Q: The target is dinitrogenase iron-molybdenum cofactor from a Thermoprotei archaeon, possibly a single domain.

Target sequence: MPRVAVPSKDSSGLESTIEEHFGRAKYFTLIEIEDNRISSVEVVENPLKEHFPGELPRFLKKLGVEVVVVERIGPRAKSFFESLNIKVLEGHRGRVKEIIEKLLESGILI

Starting binder: NIIRDLLSADAEGNIDYYIKAMPVIRPYAEKYGVLEELFKLMRGAEETDEAEFERKIREALRILARIEQQQ

Structure prediction before any mutation:
Amino acid sequence: MPRVAVPSKDSSGLESTIEEHFGRAKYFTLIEIEDNRISSVEVVENPLKEHFPGELPRFLKKLGVEVVVVERIGPRAKSFFESLNIKVLEGHRGRVKEIIEKLLESGILI
Amino acid sequence: NIIRDLLSADAEGNIDYYIKAMPVIRPYAEKYGVLEELFKLMRGAEETDEAEFERKIREALRILARIEQQQ
Repeated sequence: MPRVAVPSKDSSGLESTIEEHFGRAKYFTLIEIEDNRISSVEVVENPLKEHFPGELPRFLKKLGVEVVVVERIGPRAKSFFESLNIKVLEGHRGRVKEIIEKLLESGILI
Repeated sequence: NIIRDLLSADAEGNIDYYIKAMPVIRPYAEKYGVLEELFKLMRGAEETDEAEFERKIREALRILARIEQQQ
């Protein structure tokens, strides 16, 4: 039952919009999935004003994130996530709620 | 010495090496007052190939090692 992170433009959780560039996220919306349903939502602020490669993936790993959903991500950041056993789902855009609902329908979050 | 150990290690483009090295860079960069210099050096590194990424990390470590030696 994965904890999913979505880089987000503001702190409104499911009502927020995905941040187009992972490395520029000011917020992360953290969604717990249980039995293919949203069981909880938490928003955390990115604690780093500027960061070195790997620092954001490590931060999310420490929060128990198992899946990250992004629109765009650099190849080094993607490699850091993969080495931390965090699954990267690319090419998603729009409102967090709609992205998560689509992923739940597809069954990829099981 | 952790910085010298990291510089002597064989990375072979291995992401696990970079995962070990990156947590070392920030504390030492803060300690030696070169955080902005190293941010400038590493800016855009996530978009580079593995050889260039490794080169940038080693350059950051060499800067830190040089300052440490002068202490």

A: All structures and outcomes here come from computed predictions, not measurements.

Q: The first trial changes binder P to E at position 27 and I to T at 57. What happens?

A: Predicted affinity is higher, making this the baseline. Neither helical position contacts the target steadily, before or after, so any effect is probably indirect. Binder E46 gains a hydrogen bond to the target's G54 backbone and E36 no longer sits near the like-charged target E50, though M22 loses target F52.

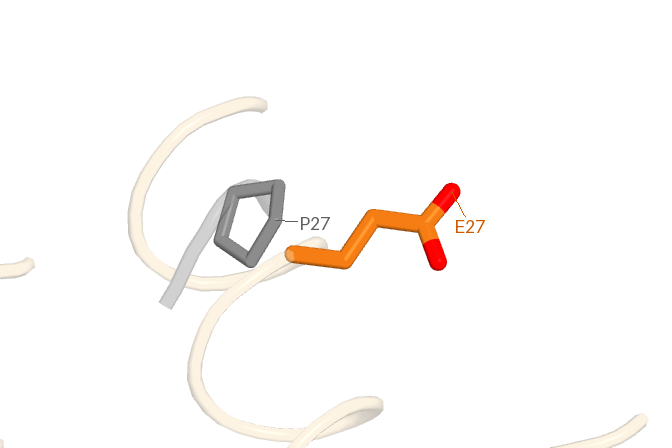
P to E at position 27, with no target residue close enough to draw; close-ups show old side chains gray, new ones orange and target residues blue. The close-ups each come from a single predicted structure, whose polar contacts are dashed; only those that persist from model to model count as bonds in the text.

Q: What about I to L at position 15, L to R at 38, F to Y at 39 and E to F at 46?

A: Predicted affinity is far lower, with no reliable placement of the binder. All four originals touch the target, including L38 and F39 against its F52. Putting a charge beside that ring may be costly, but no substitution is isolated.

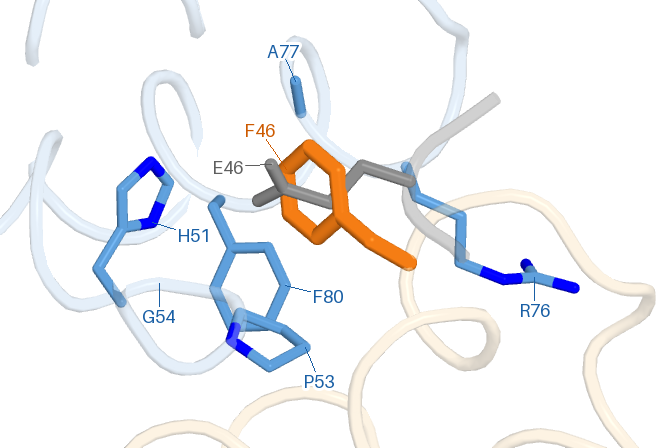
E to F at position 46, with target P53, G54, R76 and A77.

Q: And L to W at position 38 with E to Y at 47?

A: Modelled affinity is much lower, and the binding arrangement is uncertain. Tryptophan may crowd target F52, or tyrosine may fail to replace loop residue E47's hydrogen bond to target H21.

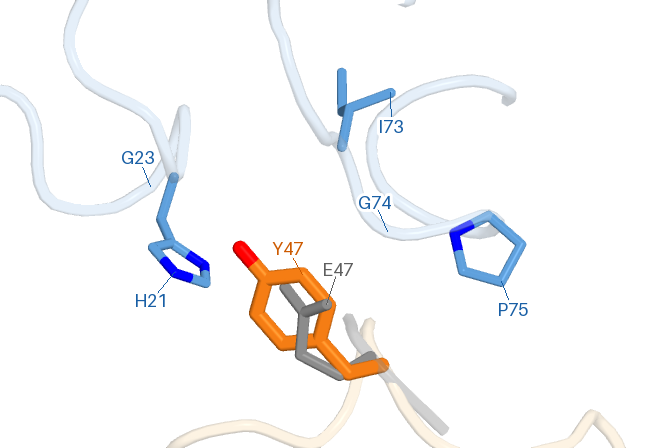
E to Y at position 47, with target H21, G74 and P75.

Q: Next come P to Y at position 23, R to A at 26, F to L at 39 and E to Q at 47.

A: These give far lower predicted affinity. Binder L39 keeps phenylalanine's contacts, and position 23 still just grazes target R58. However, A26 loses the salt bridge to target E55, and Q47 the hydrogen bond to target H21. Either loss could matter.

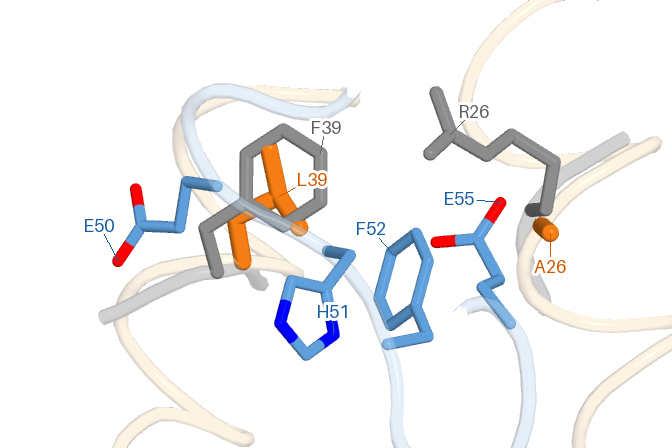
F to L at position 39 and R to A at 26, with target E50, H51, F52 and E55.

Q: What does E to D at position 47 do alone?

A: It yields higher predicted affinity and becomes the baseline. Both acids hydrogen-bond to target H21; the shorter aspartate may hold that bond with less flexibility to give up.

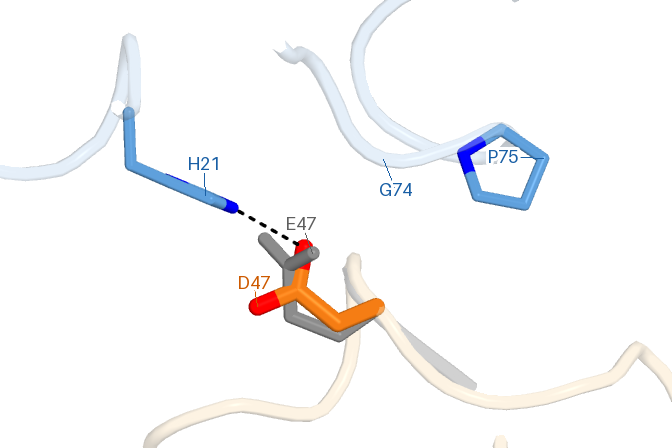
E to D at position 47, with target H21, G74 and P75.

Q: How about I to F at position 15, Y to F at 18, L to E at 38 and F to H at 53?

A: Expected affinity is far lower, and no dependable complex emerges. In the baseline, I15 lies against target S79, F80 and S83, Y18 brushes F80, L38 meets F52, and binder F53 meets P53 and R76. Polar replacements at 38 and 53 may disrupt this largely hydrophobic packing.

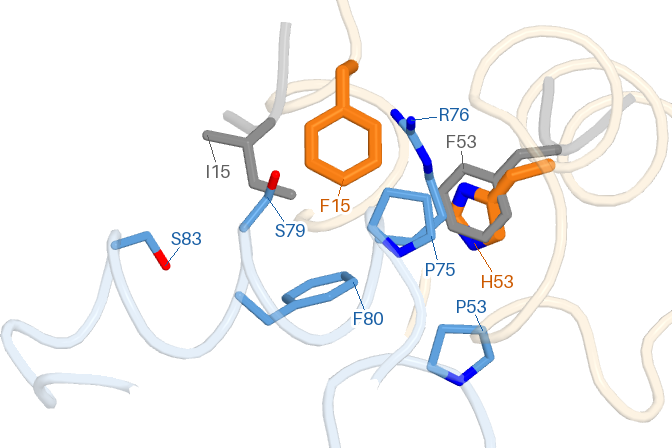
I to F at position 15 and F to H at 53, overlaid on the earlier pose, with target P53, R76, S79, F80 and S83.

Q: Suppose the only substitution is R to L at position 26.

A: Predicted affinity is then much lower. Leucine, on the second helix, touches target F52 and E55 but cannot form arginine's salt bridge, suggesting that the charge matters. Binder I15 also loses target F80 and S83.

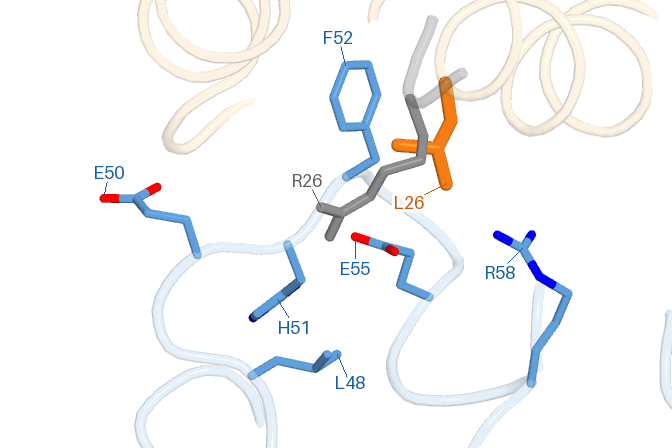
R to L at position 26, with target F52, E55 and R58.

Q: And E to M at binder position 50?

A: Predicted affinity is lower. This glutamate on the fourth helix only skims target R76, whereas methionine rests against it. The closer contact may not repay the loss of a negative charge near arginine.

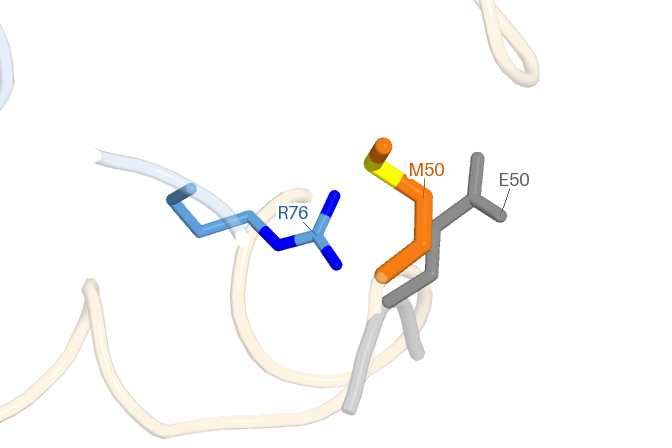
E to M at position 50, with target R76.

Q: What follows from N to S at position 1?

A: Predicted affinity is about the same, so the baseline stays. Neither residue at this terminus holds a target contact.

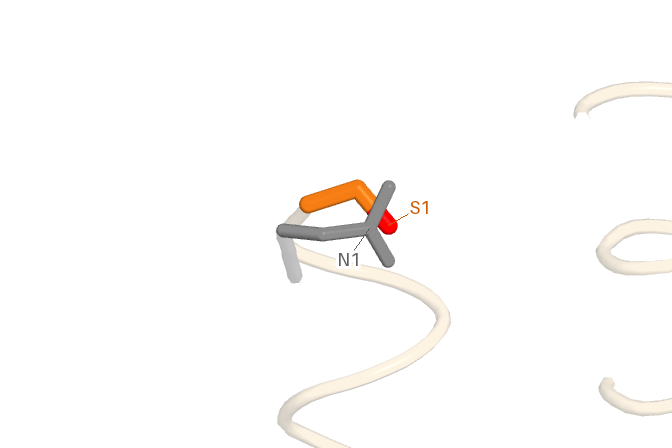
N to S at position 1, with no target residue within drawing range.

Q: Now take E to Q at position 50 and Q to E at 69.

A: The pair has far lower predicted affinity. Binder Q50 hydrogen-bonds to target R76 and binder F53 gains target F80, while position 69 stays off the interface. The lost charge at 50 is again a suspect.

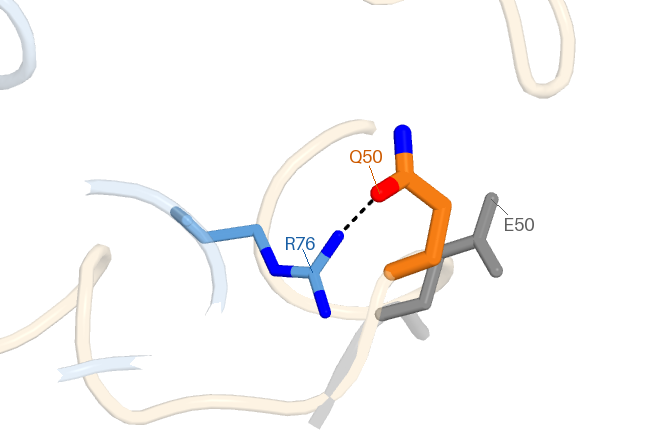
E to Q at position 50, with target R76.

Q: What if K to E at position 20 accompanies E to Q at 50?

A: Computed affinity is again far lower. Position 20 has no steady target contact either way. Binder Q50 lies against target R76 and hydrogen-bonds to it, but I15 loses target F80 and S83.

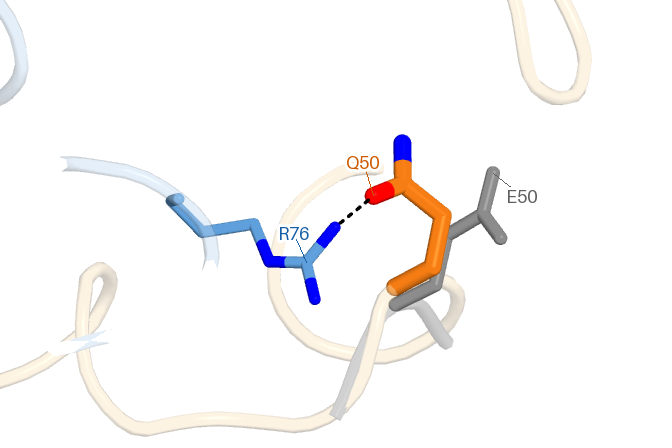
E to Q at position 50, beside target R76.

Q: How do F to Q at position 39 and E to R at 46 fare?

A: Their predicted affinity is much lower. Binder Q39 hydrogen-bonds to the target's E50 backbone but loses H51. R46 keeps a backbone bond to target R76 while losing P53, G54 and A77, and D47 loses target H21. The loop appears to be displaced, perhaps partly by repulsion between the arginines.

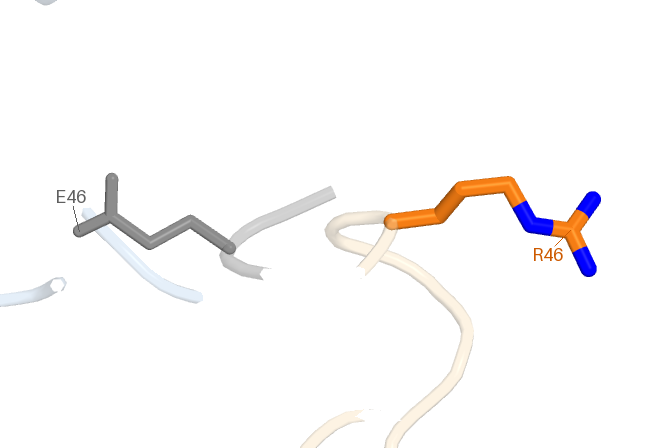
E to R at position 46, with the old binder overlaid on the new pose and no target residue near enough to draw.

Q: What about E to P at position 36?

A: Predicted affinity is essentially unchanged, and the baseline stands. Neither residue engages the target, and this spot in the third helix seems to tolerate proline.

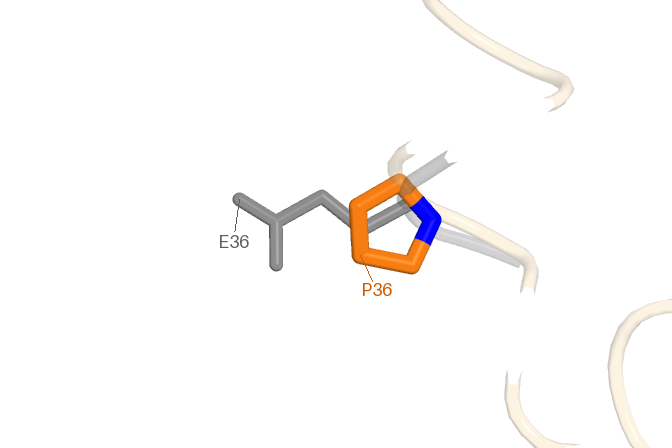
E to P at position 36, with no target residue close enough to show.

Q: And F to D at position 39 with F to M at 53?

A: Far lower affinity is predicted. Binder D39 loses target H51 and F52 and puts a negative charge near target E50, while L38 also loses F52. M53 keeps its predecessor's contacts and adds target F80, so the aspartate is the likelier cause.

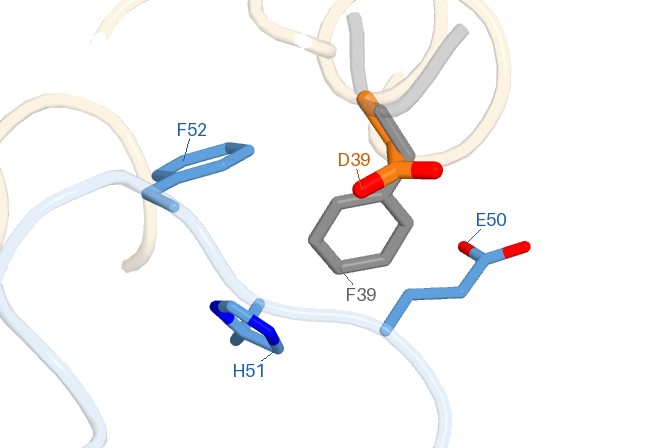
F to D at position 39, with target E50, H51 and F52.

Q: What does E to Q at position 50 do by itself?

A: Predicted affinity is far lower, so this substitution alone could account for both earlier pairs. Glutamine gains packing and a hydrogen bond with target R76, yet like methionine it is neutral. Attraction between the acid and R76 plausibly matters more than close contact.

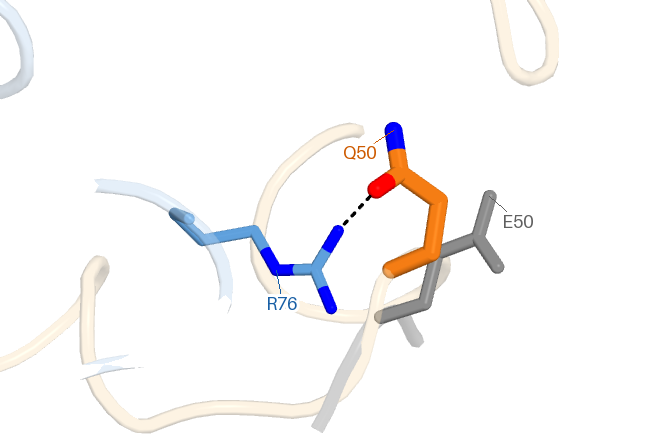
E to Q at position 50 alone, with target R76.

Q: Consider A to P at position 11, E to G at 12, I to T at 19 and P to I at 23.

A: Predicted affinity is higher, and all four enter the baseline. Loop positions 11 and 12 stay off the target. Binder T19 loses a backbone hydrogen bond to target R58 and most contact with F80, while I23 keeps R58 and binder F53 gains target F80. Removing a helical proline or reshaping the loop might help, but the contacts do not single out a cause.

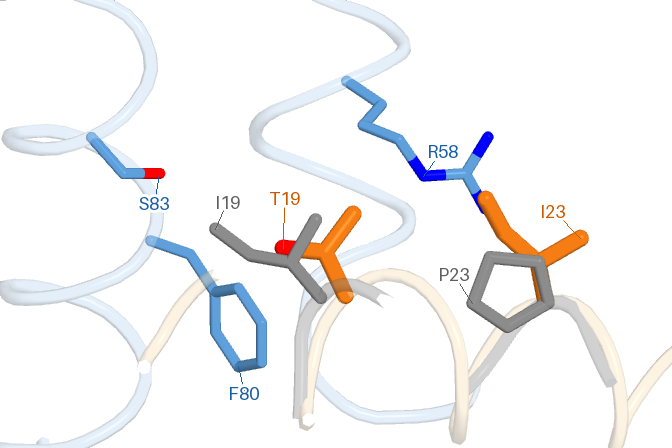
I to T at position 19 and P to I at 23, with target R58, F80 and S83.

Q: What comes of R to N at position 26 and R to K at 43?

A: Modelled affinity is much lower. Binder N26 still touches target F52 but, like alanine and leucine, cannot form the salt bridge to E55. K43 also loses arginine's bridge to target E50.

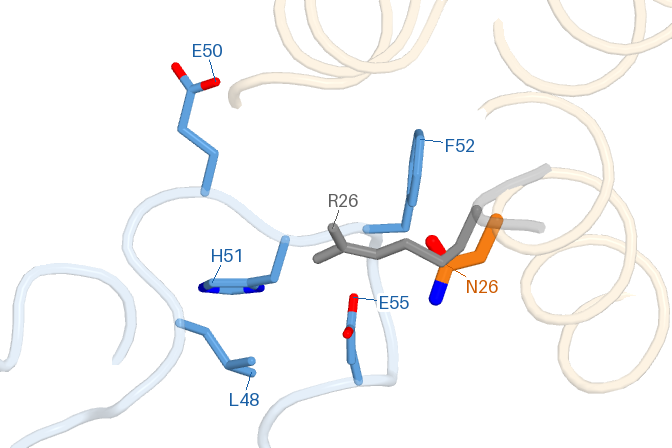
R to N at position 26, with target F52 and E55.

Q: And R to E at position 43 with T to S at 48?

A: Predicted affinity hardly moves, and the baseline is kept. Binder S48 preserves the backbone hydrogen bond to target R76. The bridge from 43 to target E50 disappears, so it looks dispensable, pointing to position 26 in the previous trial.

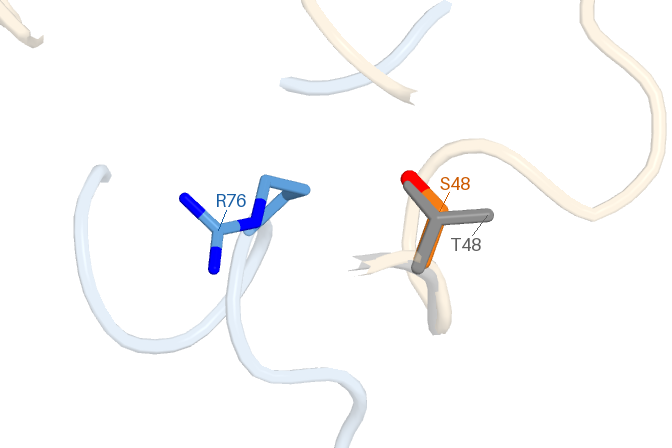
T to S at position 48, with target R76.

Q: What about I to N at position 15, I to W at 23, F to Y at 39 and T to Q at 48?

A: Predicted affinity is far lower. Binder N15 hydrogen-bonds to target R76 but loses F80, W23 loses target R58, and Q48 loses the backbone bond to R76. Y39 keeps phenylalanine's contacts. A new salt bridge from binder E50 to target R76 apparently cannot offset these losses.

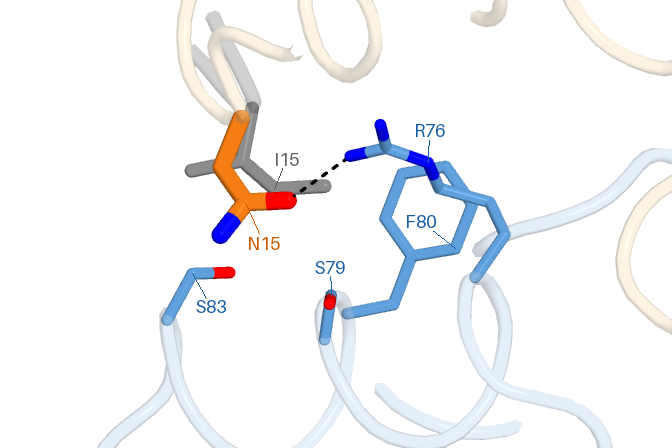
I to N at position 15, with target R76, S79, F80 and S83.

Q: Which design is best overall?

A: The baseline from trial 16, with a confidently modelled interface and far higher predicted affinity than the start. It carries P11, G12, T19, I23, E27, D47 and T57.

Final binder: NIIRDLLSADPGGNIDYYTKAMIVIREYAEKYGVLEELFKLMRGAEDTDEAEFERKTREALRILARIEQQQ

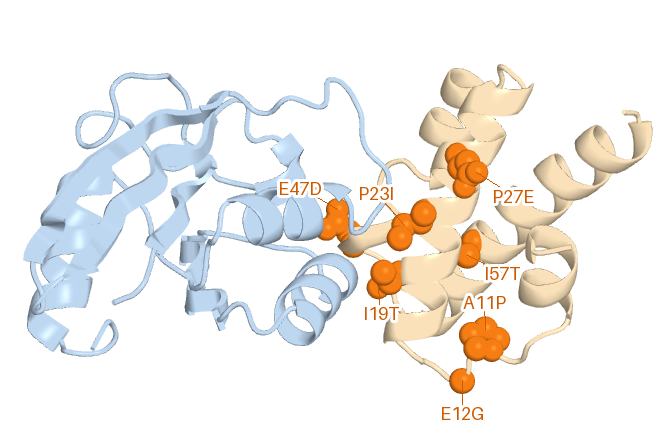
The final complex, with the target pale blue, the binder pale orange and side chains differing from the start as orange spheres.

Q: What does this target want from a binder?

A: The predictions favor hydrophobic side chains around its exposed rings. Binder I25, L35, L38, F39 and M42 surround target F52; M22, M42 and F53 cover target P53; and I15, Y18 and F53 meet target F80. Evidence on these comes only from structures and combined substitutions.

Single substitutions support arginine at binder position 26 for target E55, aspartate at 47 for target H21, and glutamate at 50 near target R76. The favored loop also keeps E46 and a small threonine or serine at 48, both bonding to R76 through the backbone. Positions 1, 36 and 43 appear tolerant.

The predictions argue against neutralizing 26 or 50 and, less directly, against charge or extra bulk at 38, polar replacements at 15 and 39, and large aromatic or positive residues at 46.